The target is the DNA/RNA-binding protein Alba-like domain-containing protein.

Target sequence: MDQKKKNPIDPKDKVFQLRGSAKPRTSYFVSKIFLKKFDEVEIHALGDAISGAVRCAETLQRQGLATIQKIETLTQQLENRQKVKIIVSLKVTPDGKRRINEEIKQ

Starting minibinder sequence: SLSPAEEERLIQEILGIIRRALRENTDPLPEAKRIVRRLSKRAAYVALRKMVKVVTEADNAVPYMYMVSAILEFIEDQ

All structures and binding outcomes described here are predictions from modeled target–binder complexes, not measurements.

## Mutant 1: p.Leu72Phe

The replacement p.Leu72Phe is predicted to make the binder more potent than its parent, the starting design. Leu72, in binder helix 4, packs only against target Phe29. Phenylalanine keeps that contact and also reaches Arg25 and Thr26 on the same target helix. The broader aromatic ring probably covers surface that leucine leaves exposed. This mutant becomes the parent.

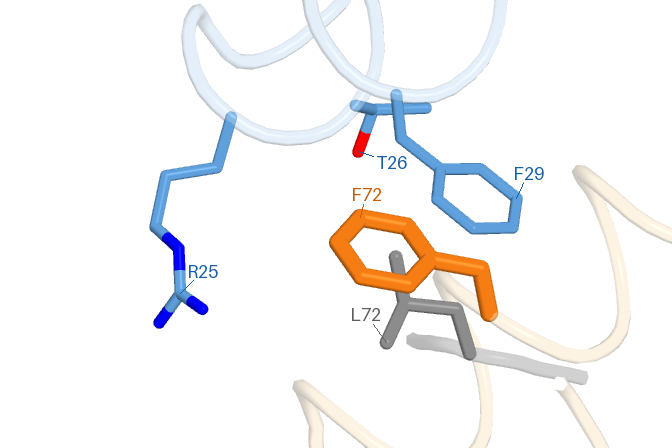
The p.Leu72Phe site, with the old side chain in gray, the new one in orange, and target Arg25, Thr26 and Phe29 in blue. Here and below, any dashes link polar atoms that lie close in one sampled model; the text counts only contacts that most of the models share.

## Mutant 2: p.Arg49Leu

In the model, p.Arg49Leu greatly weakens binding. Arg49, in binder helix 3, lies against Ile104 near the target's C-terminus, whereas the mutant cannot be placed reliably on the target. Leucine might seem a natural partner for isoleucine, but it is shorter than arginine and has no polar tip, and either property may matter here. The parent is retained.

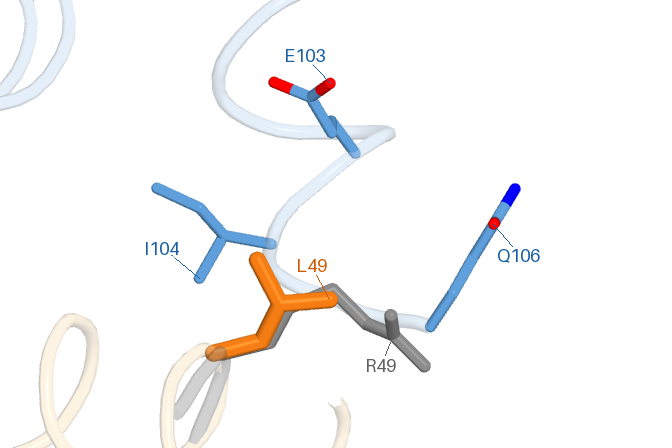
The p.Arg49Leu mutant laid onto the parent's pose, beside target Glu103, Ile104 and Gln106.

## Mutant 3: p.Val68Leu

With p.Val68Leu, predicted binding improves over the parent. Val68, in binder helix 4, touches target Phe29; leucine, longer by one carbon, extends to Ile33 as well. Binder Tyr66 also gains packing against target Phe16. The added reach appears to suit the hydrophobic face of the target helix, and Leu68 is carried forward with Phe72.

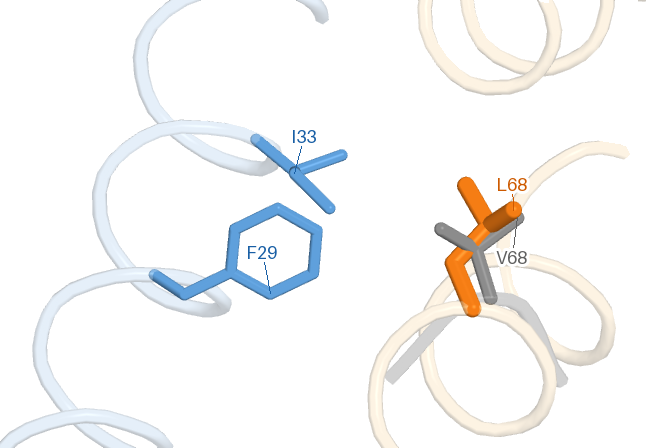
The p.Val68Leu site with target Phe29 and Ile33.

## Mutant 4: p.Thr56Ile

For the binder carrying p.Thr56Ile, computed association is about on par with the parent. At this position in binder helix 3, both residues pack against target Lys36 and Lys37 and form a backbone hydrogen bond to Lys37. Elsewhere, binder Val62 gains contact with target Phe34, while binder Leu68 loses target Phe29. The threonine hydroxyl seems dispensable when another β-branched residue takes its place. The parent keeps Thr56.

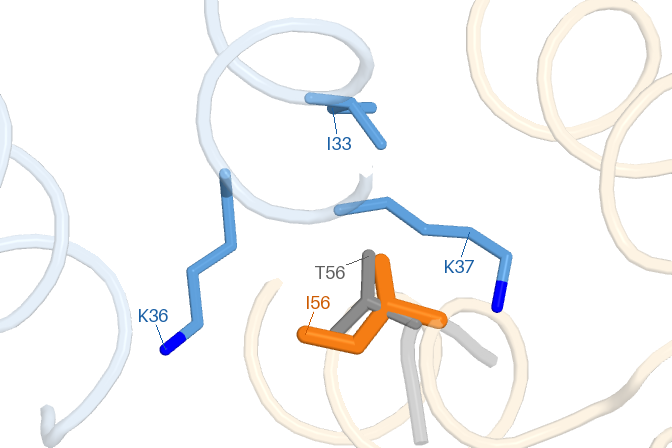
The p.Thr56Ile site with target Ile33, Lys36 and Lys37.

## Mutant 5: p.Arg49Tyr

The replacement p.Arg49Tyr is expected to leave the binder far less potent than the parent. In the current parent, Arg49 both rests on target Ile104 and hydrogen bonds to the backbone of target Gln106. Tyrosine yields no dependable complex. Since a large ring with a polar tip serves no better than leucine, arginine's flexible reach and guanidinium group are the likely assets. Arg49 stays.

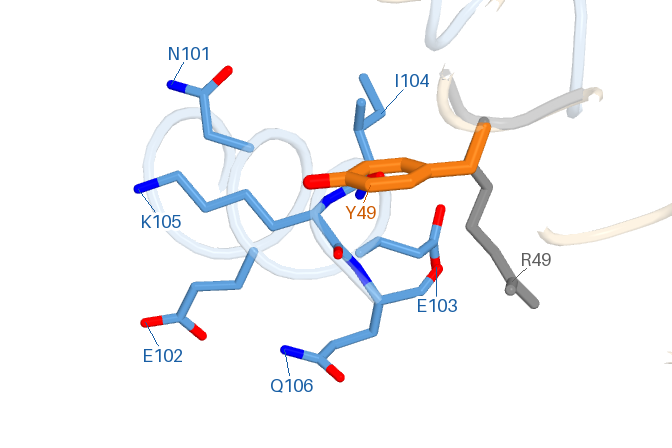
The p.Arg49Tyr mutant superimposed on the parent's pose, with target residues Asn101 through Gln106.

## Mutant 6: p.Ala61Gly/p.Glu73Ala

Together, p.Ala61Gly/p.Glu73Ala sharply weaken predicted binding. In the parent's helix 4, Ala61 touches target Lys37, and Glu73 packs against and hydrogen bonds to target Thr26. The mutant's position on the target is uncertain. Alanine cannot supply the side-chain hydrogen bond, and glycine may loosen the helix, but the two effects cannot be separated. Neither replacement is kept.

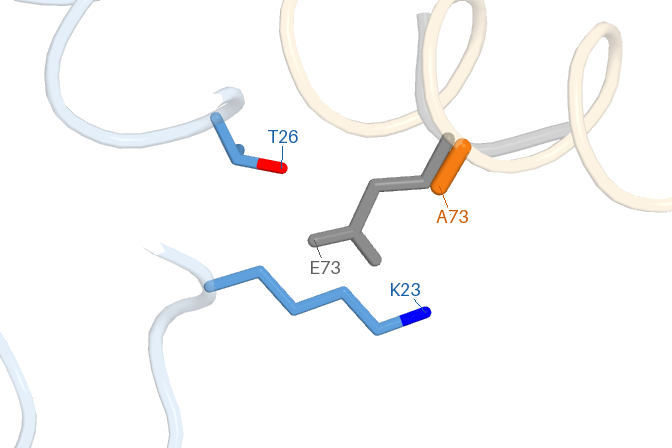
The p.Glu73Ala replacement laid onto the parent's pose, near target Lys23 and Thr26.

## Mutant 7: p.Lys53His

With p.Lys53His, modeled binding holds roughly steady against the parent. Lys53, in binder helix 3, only grazes target Ile104, whereas histidine packs against it. This extra contact brings no evident benefit, perhaps because it buries too little surface to matter. The parent is unchanged.

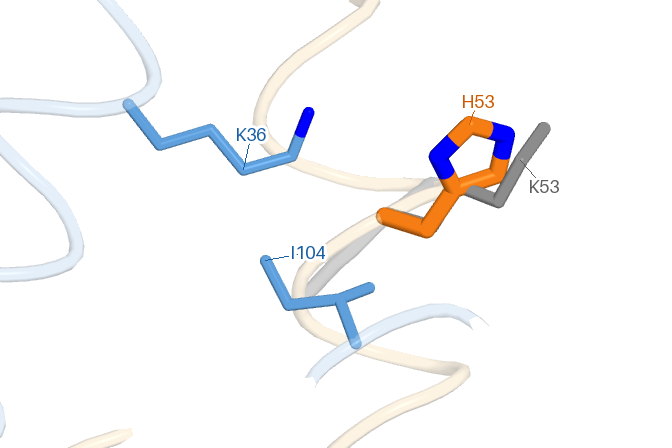
The p.Lys53His site with target Lys36 and Ile104.

## Mutant 8: p.Ala58Asp/p.Val62Leu

For the binder carrying p.Ala58Asp/p.Val62Leu, association is predicted to be strongly disfavored relative to the parent. Ala58, in a binder loop, makes a backbone hydrogen bond to target Lys37, which Asp58 hardly contacts. In binder helix 4, Val62 packs against target Asp13 and Phe38, but Leu62 retains only Phe38.

The binder also shifts. Its Asp59 gains a salt bridge to target Lys37, while its Tyr66 loses both the packing against target Phe16 and the hydrogen bond to the Gln17 backbone. The new ion pair apparently fails to offset these losses, which either replacement could cause. Both are discarded.

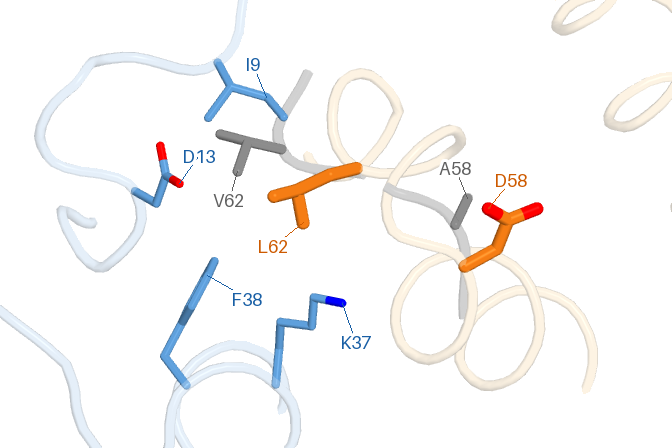
The p.Ala58Asp/p.Val62Leu sites, with the parent laid onto the mutant's pose, beside target Ile9, Asp13, Lys37 and Phe38.

## Mutant 9: p.Leu48Arg

By prediction, p.Leu48Arg renders the binder much less potent than the parent. Leu48 reaches from binder helix 3 to target Phe29, a ring also contacted by binder Leu68 and Phe72. With arginine, no well-defined binding arrangement emerges. A plausible reason is the cost of drawing a charged group out of water and into this nonpolar cluster. Leu48 is retained.

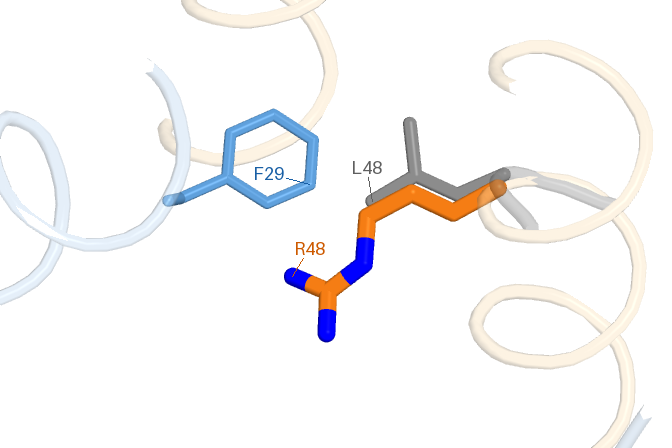
The p.Leu48Arg mutant overlaid on the parent's pose, next to target Phe29.

## Mutant 10: p.Leu68Lys

The replacement p.Leu68Lys severely weakens computed binding. Binder Leu68 lies against target Phe29 and Ile33, and the lysine mutant gives no trustworthy complex. Lysine has ample length, but neither target side chain offers a counter-charge for its amino group. Together with the valine comparison, this suggests that reach helps here when it is nonpolar. The parent keeps Leu68.

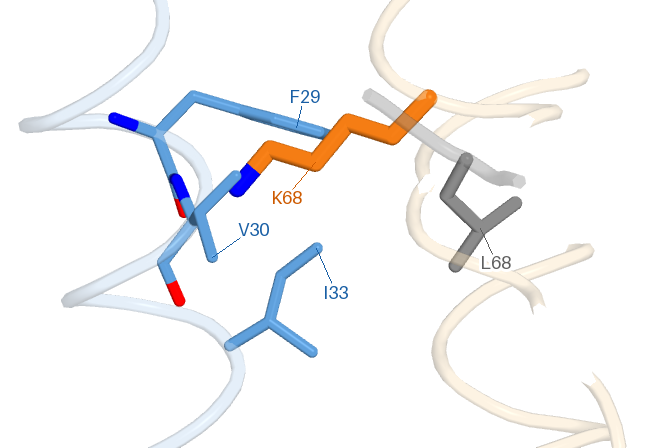
The p.Leu68Lys mutant laid onto the parent's pose, with target Phe29, Val30 and Ile33.

## Mutant 11: p.Met65Leu

With p.Met65Leu, predicted binding deteriorates markedly from that of the parent. Met65, in binder helix 4, spans target Ile33, Phe34, Lys37 and Phe38. Leucine holds Ile33 and Phe34 but gives up Lys37 and Phe38. Although the exchange looks conservative, a shorter, branched side chain probably cannot follow this surface as flexible methionine does. Met65 remains.

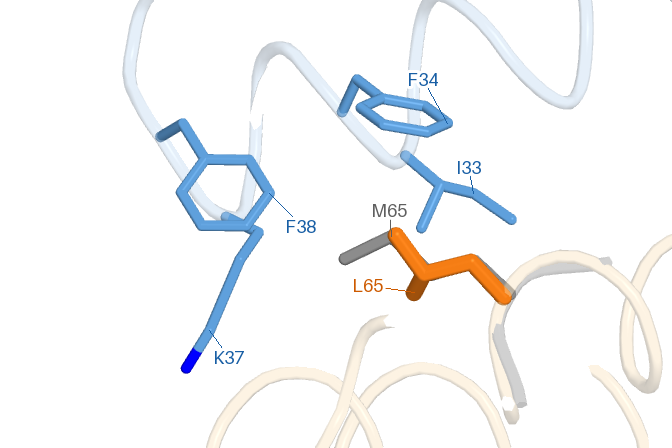
The p.Met65Leu site with target Ile33, Phe34, Lys37 and Phe38.

## Mutant 12: p.Val52Leu

For the binder carrying p.Val52Leu, modeled association is far less favorable than for the parent. From binder helix 3, valine and leucine both contact target Phe29, Ile33 and Ile104. The differences lie nearby: binder Thr56 stops packing against target Lys37, and binder Leu68 against target Phe29. Leucine may crowd a site that valine already fills, although these modest contact changes do not fully explain so large an effect. Val52 is kept.

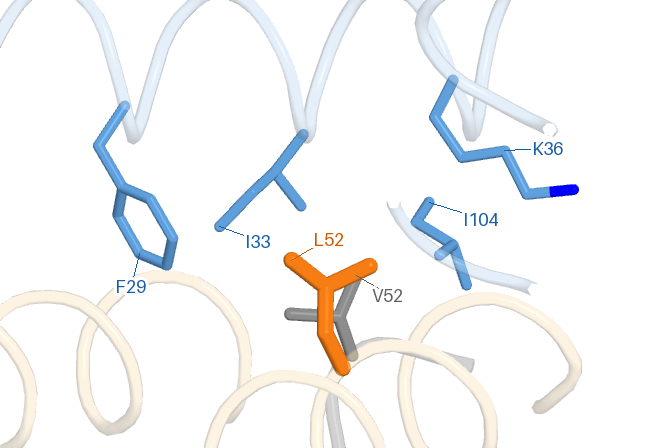
The p.Val52Leu site with target Phe29, Ile33, Lys36 and Ile104.

## Mutant 13: p.Ala61Leu

The replacement p.Ala61Leu is predicted to make the binder far less potent than the parent. Binder Ala61 touches only target Lys37, and leucine adds Ile33 and Phe38. Its binder neighbors, however, lose ground: Val62 parts from target Phe38, Tyr66 parts from target Phe16, and Met65 trades target Lys37 for Val30. The larger side chain seems to make its contacts at the expense of more valuable ones. Ala61 stays.

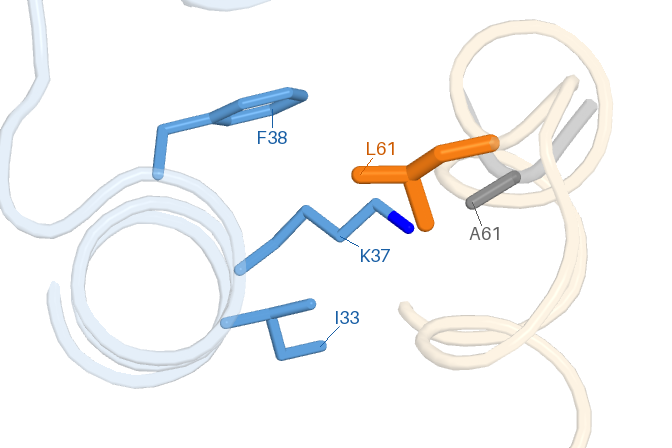
The p.Ala61Leu site with target Ile33, Lys37 and Phe38.

## Mutant 14: p.Thr56Gln

In the model, p.Thr56Gln greatly weakens binding. Binder Thr56 packs against target Lys36 and Lys37 and hydrogen bonds through its backbone to Lys37, but the glutamine mutant has no reliable placement. Because isoleucine is tolerated here, a compact β-branched shape probably counts for more than polarity. The replacement is dropped.

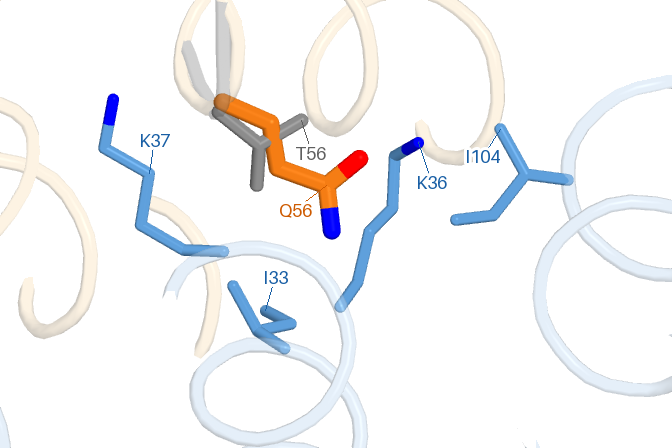
The p.Thr56Gln mutant superimposed on the parent's pose, with target Ile33, Lys36, Lys37 and Ile104.

## Mutant 15: p.Phe72Ala

With p.Phe72Ala, computed binding falls far below that of the parent. Binder Phe72 covers target Arg25, Thr26 and Phe29, and without its ring the model settles on no convincing complex. The order at this position, phenylalanine ahead of leucine and alanine far behind phenylalanine, is consistent with a need for broad nonpolar coverage. Phe72 is retained.

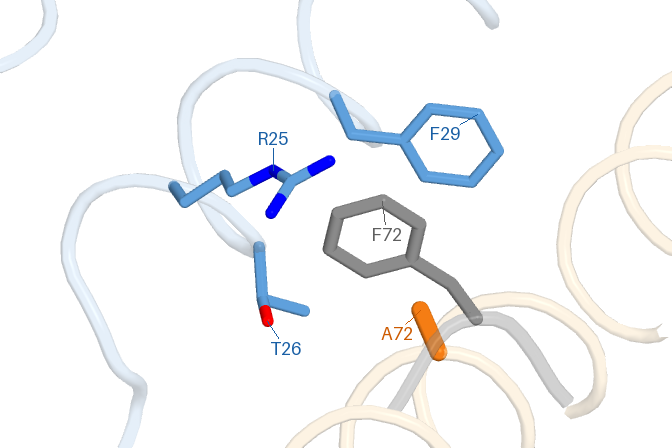
The p.Phe72Ala site with target Arg25, Thr26 and Phe29.

## Mutant 16: p.Ile18Val/p.Ser69Gly

For the binder carrying p.Ile18Val/p.Ser69Gly, predicted association is favored over that of the parent. Position 18, in binder helix 1, has no consistent target contact with either residue. Position 69, in helix 4, merely brushes target Thr26, Phe29 and Val30 before and after. Elsewhere, binder Val62 gains packing against target Phe34 and binder Glu73 against target Lys23, while binder Leu68 loses target Phe29.

Glycine may let helix 4 settle differently, or valine may adjust the binder's own packing; neither is tested alone. Both replacements pass into the new parent.

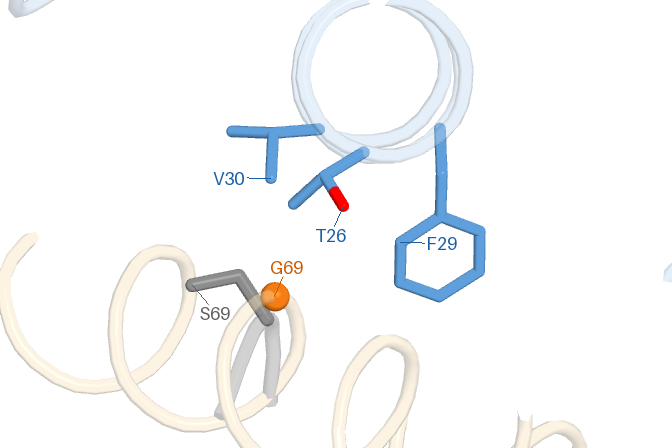
The p.Ser69Gly site with target Thr26, Phe29 and Val30.

## Mutant 17: p.Lys53Asp/p.Ala61Trp

The pair p.Lys53Asp/p.Ala61Trp is expected to leave the binder much less potent than the parent. Binder position 53 stays marginal, with lysine grazing target Ile104 and aspartate grazing Lys36 as well. Binder Ala61 scarcely meets target Lys37 in this parent, whereas tryptophan packs against Phe34, Lys37 and Phe38. Meanwhile, binder Val62 loses target Phe34 and Phe38, and binder Met65 loses target Lys37. The resemblance to p.Ala61Leu suggests crowding, though Asp53 may contribute. The parent stands.

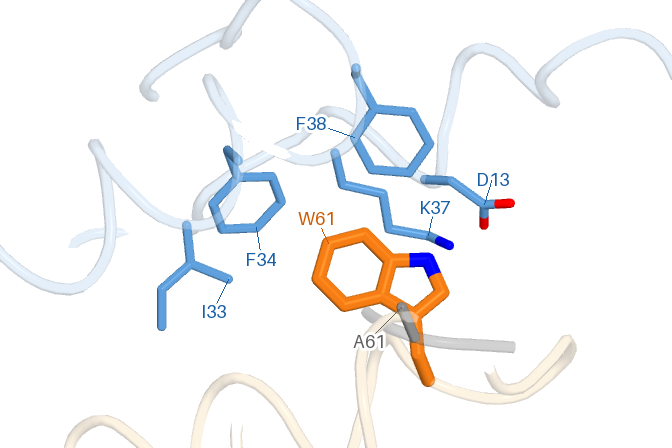
The p.Ala61Trp site with target Asp13, Ile33, Phe34, Lys37 and Phe38.

## The final design

The best design overall is mutant 16, which carries p.Ile18Val/p.Val68Leu/p.Ser69Gly/p.Leu72Phe and is predicted to bind far better than the starting design.

Final sequence: SLSPAEEERLIQEILGIVRRALRENTDPLPEAKRIVRRLSKRAAYVALRKMVKVVTEADNAVPYMYMLGAIFEFIEDQ

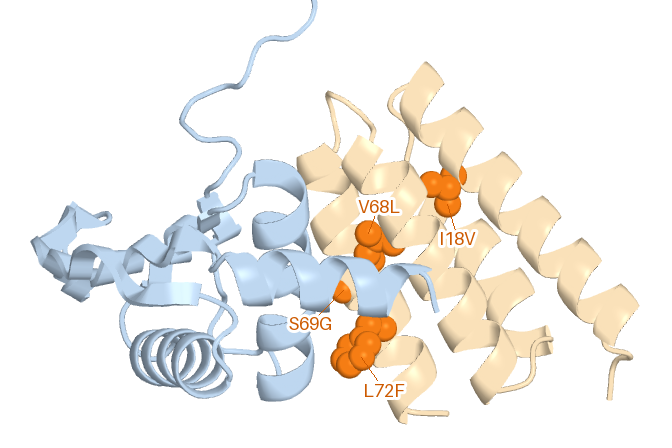
The whole final complex, with the target in pale blue, the binder in pale orange, and side chains that differ from the start as orange spheres.

## What the predictions favor

The predictions favor a closely fitted nonpolar surface over target Phe29, Ile33, Phe34 and Phe38. On the binder, this means leucine at 48 and 68, compact valine at 52, flexible methionine at 65 and an aromatic ring at 72, with Val62 completing the patch. Position 56 accepts β-branched threonine or isoleucine, position 61 does best as alanine, and position 49 prefers arginine beside target Ile104 and Gln106. Binder Val18 and Gly69 are supported only as a pair.

Polar contacts border this core in the final model. The backbones of binder Thr56 and Ala58 hydrogen bond to target Lys37, and binder Tyr66 rests against target Phe16 while bonding to the Gln17 backbone. Binder Glu73 and Asp77 pair with target Lys23, and binder Glu76 with target Arg25. Acidic side chains therefore seem suited to this end of helix 4, although no mutant isolates their contribution.

The predictions disfavor positive charge at binder positions 48 and 68, extra bulk at 52 and 61, shorter side chains at 65 and 72, glutamine at 56, and leucine or tyrosine at 49. Larger side chains are favored at 68 and 72, where they extend the packing without costing their neighbors any contacts.